Designing a nanobody against spermidine synthase

The starting design is a 118-residue nanobody that sits against a helical face of its target, spermidine synthase.

Target sequence: MKAEIFESKFWISETNAAVLKSETEILLLKSGFQIVGFTEHYFQPQGFTCVWLLAESHCAIHTFPEKNKSYILLNSCNSEYNKLFQNYFQHSFICL

Starting design: QVQLVESGGGLVQAGGSLRLSCAASGSTSSIYYMGWYRQAPGKQRDFLAVIFDDGDEVYADSVKGRFTISRDNAKNTAYLQMNSLKVEDTAVYYCAAVLRRNLGAHYWGQGTQVTVSS

A model of the two together, with the target as the first chain:
């Protein structure tokens, strides 16, 4: 199998960590990804980073509450799941 | 402007079943998904299952195979069938609805207590 990397990248206006965690996980699962790990960190005085480890992929979120925006990155080897995620995510969040 | 009313909570023995209902009213045509979350004392509110407007169902690993979400579109009502209940399923269960292009704004029900006794 030839390995290719596909990316979905978004700046969005949502910065609430709990919302971003639950909604992004729901959309990853809806897109067909298998989640095999998760790690997170809350920064002081503010800011949040998390990463889902997916089968042959990963998804990361970085929040910047001071700038009222967050960054979402999905890298995956599955073109179809990546396209589904991009479509679902754009219908769910206001992308900047 | 969506209102959610939950029902069906209660006390049940371990291994038993319960079915929760959540009736939605108001501007229901804009709902992207309805779902169920729960919160045990001292813990964060966690998603359990959601059902999308296209019929897709998504489950948290912790309940997959035991819980089933469904929706009656004519009644704008979502259901959570909970089987093989365990003591650790004891929590307040919340219905949620999320509108298209506004995932930051959940509409929540009042919560219904589910208590599983050993």
């Amino acid at each position: 199998m030839k390995a290719e990397i596909f990316e979905s990248k978004f700046w969005i206006s949502e910065t609430n960590a709990a919302v971003l965690k639950s909604e992004t996980e729901i959309l990853l699962l809806k897109s067909g990804f298998q989640i095999v790990g998760f790690t997170e960190h809350y920064f002081q005085p503010q800011g949040f980073t998390c990463v889902w480890l997916l089968a042959e992929s990963h998804c990361a979120i970085h929040t910047f509450p001071e700038k009222n925006k967050s960054y979402i990155l999905l890298n995956s080897c599955n073109s179809e799941y990546n396209k589904l995620f991009q479509n679902y995510f754009q219908h769910s969040f206001i992308c900047l | 402007q969506v209102q959610l009313v939950e029902s069906g909570g209660g006390l049940v023995q371990a291994g038993g079943s319960l079915r929760l209902s959540c009736a939605a009213s108001g501007s229901t045509s804009s709902i992207y998904y309805m779902g169920w979350y729960r919160q045990a004392p001292g813990k964060q509110r966690d998603f359990l299952a959601v059902i999308f407007d296209d019929g897709d169902e998504v489950y948290a690993d912790s309940v997959k195979g035991r819980f089933t979400i469904s929706r009656d579109n004519a009644k704008n009502t979502a259901y959570l069938q909970m089987n093989s209940l365990k003591v650790e399923d004891t929590a307040v269960y919340y219905c949620a609805a999320v509108l298209r292009r506004n995932l930051g704004a959940h509409y929540w029900g009042q919560g219904t207590q589910v208590t599983v006794s050993s």

Residues are numbered sequentially along each chain, not by an antibody scheme. Binder F47, V50, F52 and V58 cover a hydrophobic patch around target I26. Binder Y33, Y37 and H106 hydrogen-bond to target E23, binder D54 and D56 pair with target K30, and CDR3 reaches target Q90 to F93. All structures and outcomes here are computed predictions, untested by experiment.

1. Does Y32L+D54S improve, impair or maintain binding? Binder Y32 grazes target L27, K30, Y88 and S92, and binder D54 forms a salt bridge with K30. Result: It is predicted to impair binding greatly, so the starting design remains the running best. No reliable pose emerges; losing a charge beside K30 may contribute.

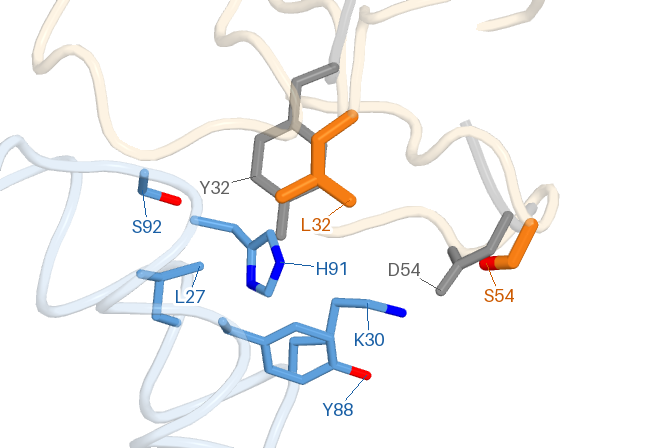
Y32L+D54S near target L27, K30, Y88, H91 and S92, with old side chains gray, new ones orange and target residues blue. Throughout, dashed lines are the polar contacts of just the one model drawn; the text counts only contacts that most of the models share.

2. Does Y32L+D54L, which replaces the same lightly touching ring and bridging aspartate, lose affinity? Result: Yes, predicted affinity falls sharply. The binder's placement is uncertain. Leucine, like serine, cannot offer target K30 a counter-charge, though the shared Y32L could also be responsible.

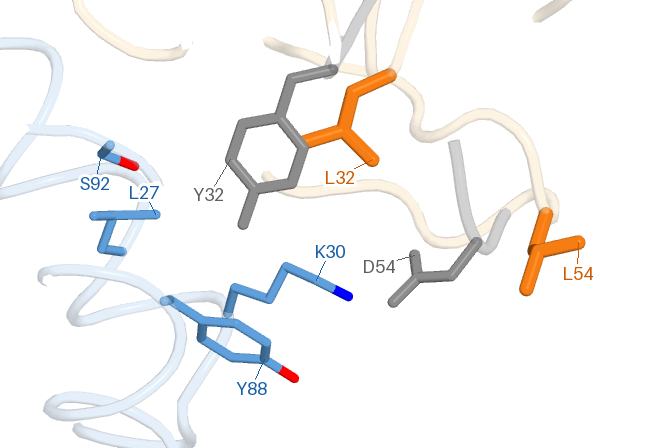
Y32L+D54L near target L27, K30, Y88 and S92.

3. After F52W+G104F, how well does the nanobody bind? Binder F52 rests on target I26, L27 and K30, while binder G104 brushes target E14 and V19. Result: It is expected to bind far less well than before. There is no dependable pose, and either larger side chain might crowd the interface.

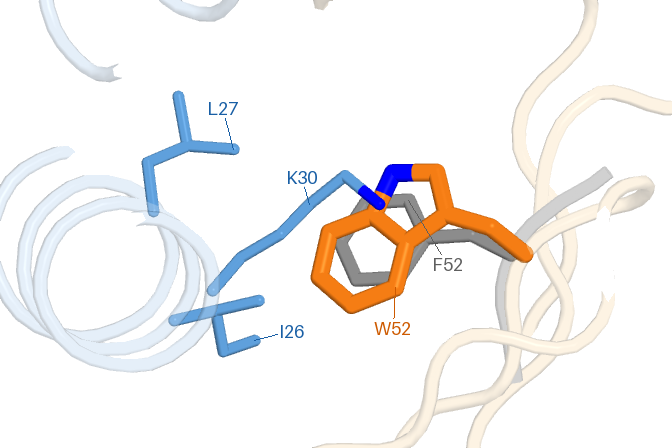
F52W overlaid on the earlier pose, with target I26, L27 and K30.

4. How does D56E+G104D compare with the running best? Binder D56 pairs with target K30, and binder G104 lies near target E14 and V19. Result: It probably underperforms by a wide margin. No clear arrangement is predicted, so contacts cannot separate the longer acid's effect from the loss of glycine.

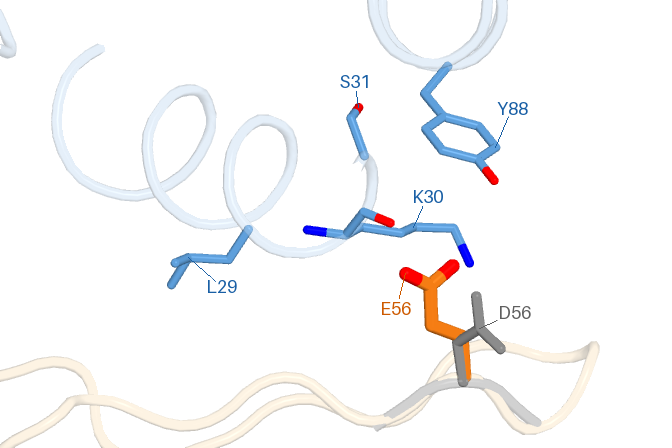
D56E overlaid on the earlier pose, with target L29, K30, S31 and Y88.

5. Which way does Y33G+R101Y shift affinity? Binder Y33 packs against and hydrogen-bonds to target E23; binder R101 bonds to the backbone of target Q90 and H91. Result: Downward; modelled affinity drops steeply. The pose is unresolved. Glycine removes both ring and hydroxyl from beside E23, a plausible cost.

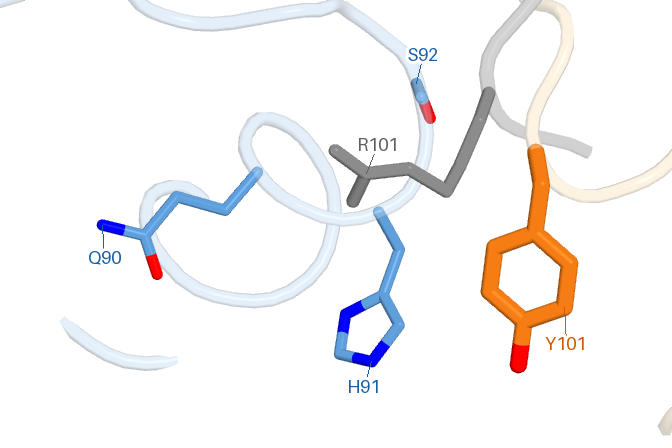
R101Y overlaid on the earlier pose, with target Q90, H91 and S92.

6. Does Y33F+F52Y help binding, hurt it or leave it alone? Binder Y33 bonds to target E23, and binder F52 covers target I26, L27 and K30. Result: It is predicted to hurt badly. No trustworthy pose appears. One mutation removes a bonding hydroxyl and the other adds one at a greasy patch; either could matter.

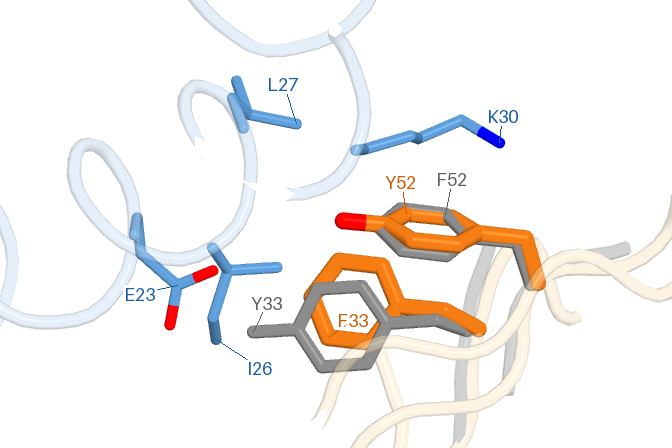
Y33F+F52Y overlaid on the earlier pose, with target E23, I26, L27 and K30.

7. Does V50S+D54G lose affinity? Binder V50 leans on target I26, and binder D54 pairs with target K30. Result: Yes, a large loss is predicted. The binder finds no definite position, perhaps because it gives up hydrophobic packing and a salt bridge together.

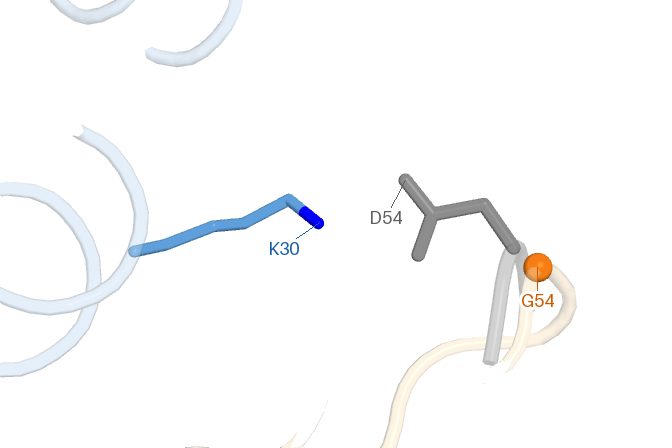
D54G overlaid on the earlier pose, with target K30.

8. After V98L+N102D, how well does the nanobody bind? Binder V98 has no consistent target contact, and binder N102 only skims target S92. Result: It is expected to bind better than before, and this variant becomes the running best. L98 lightly touches target E23 and S92, while D102 makes no lasting contact. Binder Y32 gains packing on target H91, and binder R101 loses its bond to target Q90. Leucine may fill space better, but neither mutation is tested alone.

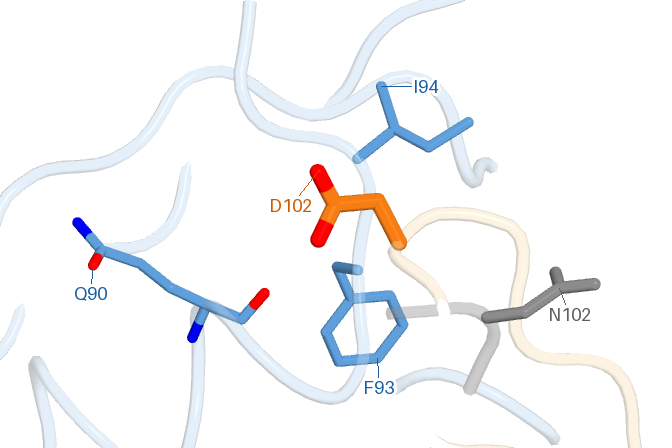
N102D with target Q90, F93 and I94, the old binder overlaid on the new pose.

9. How does R101S+H106R fare against the running best? Binder R101 now lacks a stable contact, while binder H106 touches and hydrogen-bonds to target E23. Result: It probably outperforms it, and both mutations are carried forward. S101 also lacks a stable contact, but R106 packs against target V19 and E23 and forms a salt bridge with E23. A full positive charge plausibly suits that acid better than histidine does.

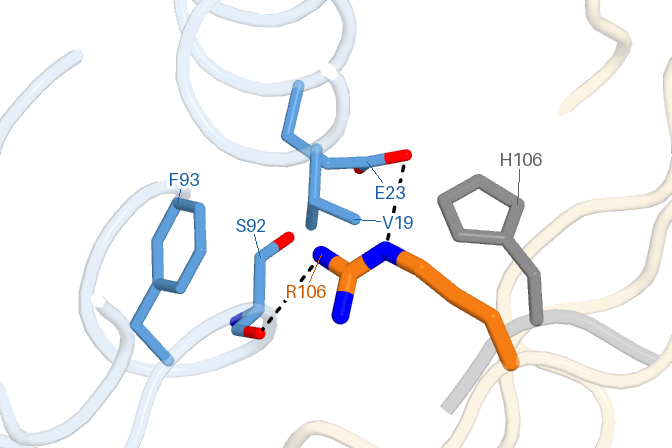
H106R near target V19, E23, S92 and F93.

10. In which direction does Y59L+L98Y move affinity? Binder Y59 grazes target L29, and binder L98 now rests on target S92. Result: Downward; predicted affinity plunges. No pose is convincing. Tyrosine may be too bulky at 98, although Y59L is not excluded.

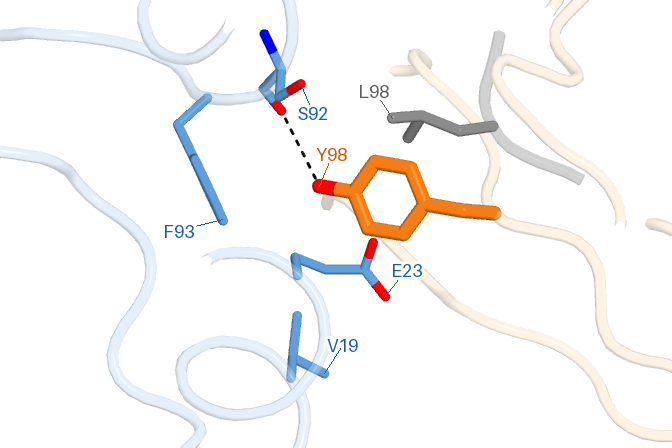
L98Y near target V19, E23, S92 and F93.

11. Does F52D+R100E improve, impair or maintain binding? Binder F52 covers target I26, L27 and K30, and binder R100 hydrogen-bonds to target H91. Result: It is expected to impair binding severely. The complex is poorly defined. An acid should fit the hydrophobic patch badly, and the charge reversal at 100 may add to the cost.

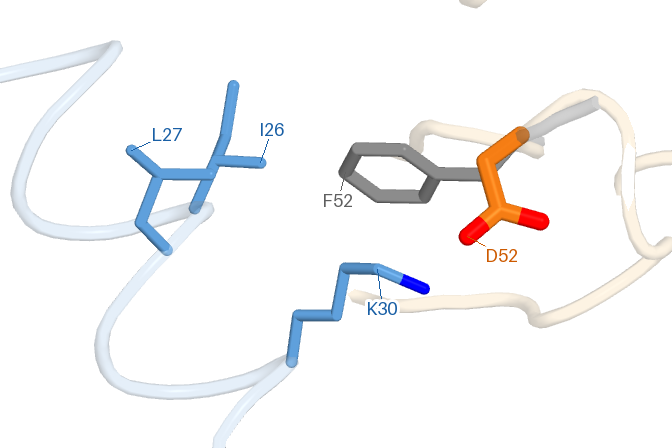
F52D overlaid on the earlier pose, with target I26, L27 and K30.

12. Does D56E+Y59N lose affinity? Binder D56 bridges to target K30, and binder Y59 brushes target L29. Result: Yes, predicted affinity is lower. E56 keeps the salt bridge and N59 the light touch, while binder L103 loses its packing on target H91. The contacts at the mutated positions do not explain the decline.

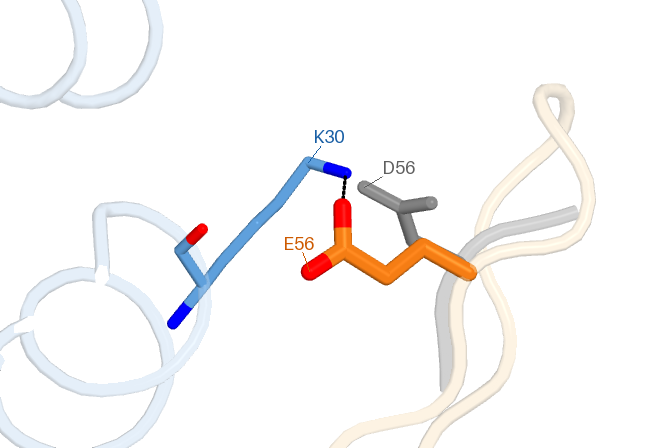
D56E beside target K30.

13. After G104A+R106M, how well does the nanobody bind? Binder G104 skims target S92; binder R106 lies against target V19 and pairs with E23. Result: It is predicted to bind much less well. Its placement is unreliable. Methionine is long but uncharged, so losing the bridge to E23 is a reasonable suspect.

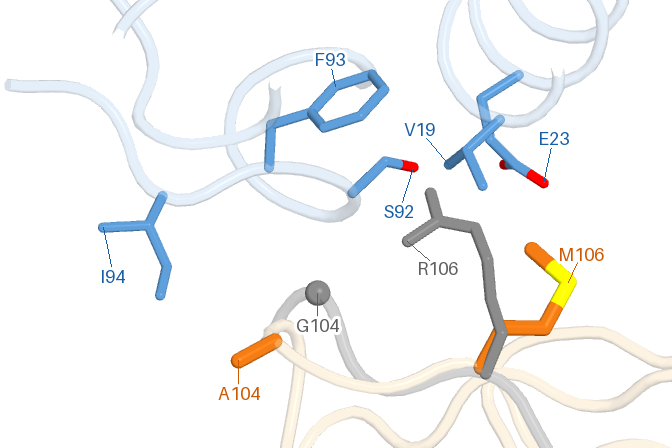
G104A+R106M overlaid on the earlier pose, with target V19, E23, S92, F93 and I94.

14. How does Y33R+F52L compare with the running best? Binder Y33 bonds to target E23, and binder F52 sits on target I26, L27 and K30. Result: It probably falls far short. No firm pose results. Arginine could pair with an acid and leucine is hydrophobic, so aromatic shape may matter at one or both sites.

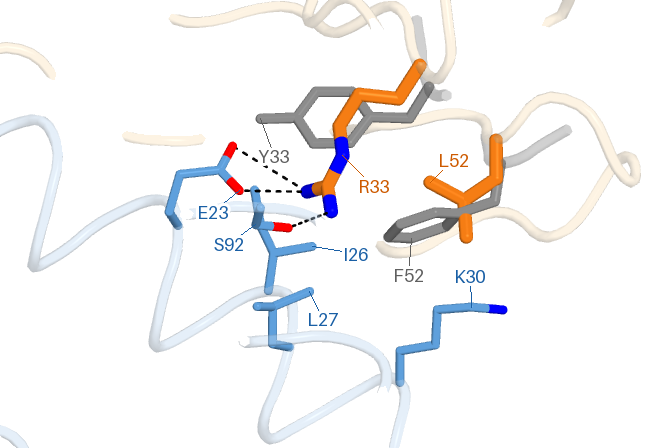
Y33R+F52L near target E23, I26, L27, K30 and S92.

15. Which way does G104N+R106T shift affinity? Binder G104 just reaches target S92, and binder R106 engages target V19 and E23. Result: Downward; a large drop is expected. The pose is indeterminate. Threonine lacks arginine's reach and charge, and replacing glycine may also strain the loop.

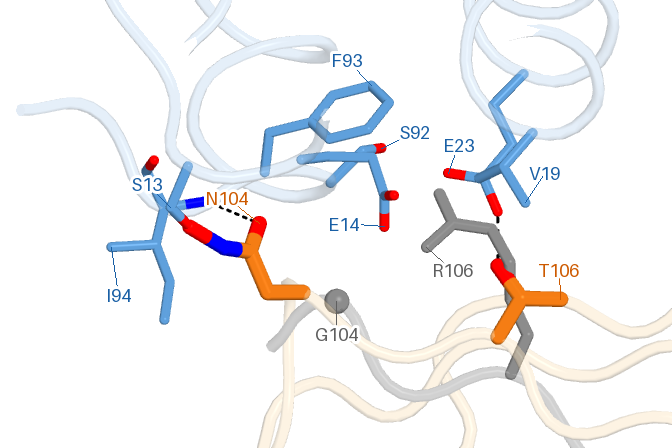
G104N+R106T near target E14, V19, E23, S92 and F93.

16. Does Y32F+L103P improve, impair or maintain binding? Binder Y32 and L103 both rest against target H91. Result: It is predicted to improve binding and becomes the running best. Both new residues keep that contact, and F32 adds target Y88. Binder Y33 shifts its packing from target E23 to I26, binder Q44 meets target A18, and binder F47 gains a backbone hydrogen bond with target S22. Binder F52 and R106 let go of target L27 and V19, respectively. A less polar ring and a stiffer loop may together reseat the nanobody.

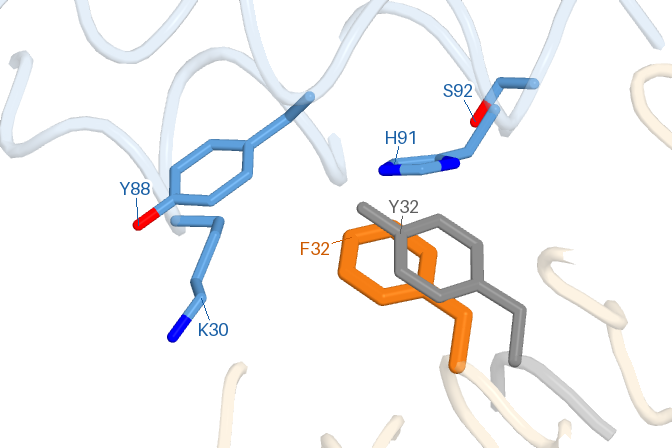
Y32F near target K30, Y88, H91 and S92.

17. Does Y33F+F52Y lose affinity in this new setting? Binder Y33 bonds to target E23 and touches I26; binder F52 covers target I26 and K30. Result: Yes, the predicted loss is again large. As in variant 6, no credible pose forms, suggesting that hydroxyl placement matters on at least one ring.

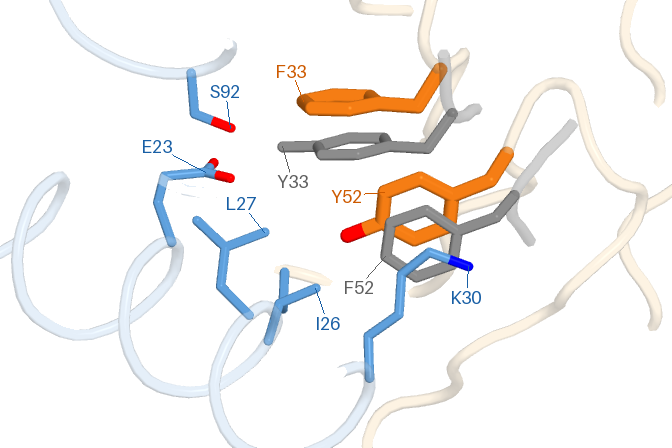
Y33F+F52Y near target E23, I26, L27, K30 and S92.

18. After F32Q+G104H, how well does the nanobody bind? Binder F32 packs against target Y88 and H91, and binder G104 shares a backbone hydrogen bond with H91. Result: It is expected to bind less well than before. Q32 only grazes Y88, while H104 bonds to the backbone of target F93 and packs against F93 and I94. Binder Y37 loses its bond to target E23, binder L98 leaves H91, and binder Y33 shifts its packing from target I26 back to E23. The new contacts apparently fail to repay these losses.

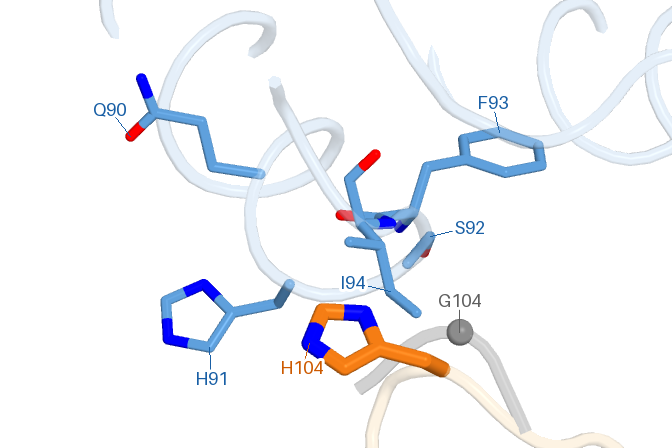
G104H near target Q90, H91, S92, F93 and I94.

The best design overall is variant 16, carrying Y32F+V98L+R101S+N102D+L103P+H106R. It is predicted to bind far better than the starting design, with a confidently modelled interface.

Final design: QVQLVESGGGLVQAGGSLRLSCAASGSTSSIFYMGWYRQAPGKQRDFLAVIFDDGDEVYADSVKGRFTISRDNAKNTAYLQMNSLKVEDTAVYYCAALLRSDPGARYWGQGTQVTVSS

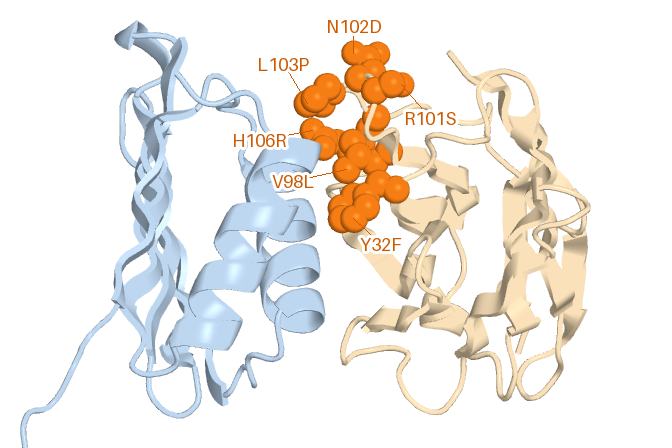
The final complex, with the target pale blue, the binder pale orange and side chains that differ from the start as orange spheres.

What does this target want from a binder? The predictions favor a hydrophobic center flanked by matched charges. Binder F47, V50, F52 and V58 cover the patch around target I26 and L29. Target E23 takes tyrosine hydroxyls from binder 33 and 37 and an arginine from 106, while target K30 takes aspartates from binder 54 and 56. At the edge, binder Q44 hydrogen-bonds to target K21 and Y42.

Around target Y88, H91 and S92, the favored binder has an aromatic ring at 32, leucine at 98, arginine at 100, proline at 103 and glycine at 104.

The predictions disfavor variants that replace binder Y33, F52 or G104, remove the charge of D54 or R106, lose the ring at 32, or put tyrosine at 98. Because mutations always come in pairs here, each single-position preference remains an inference.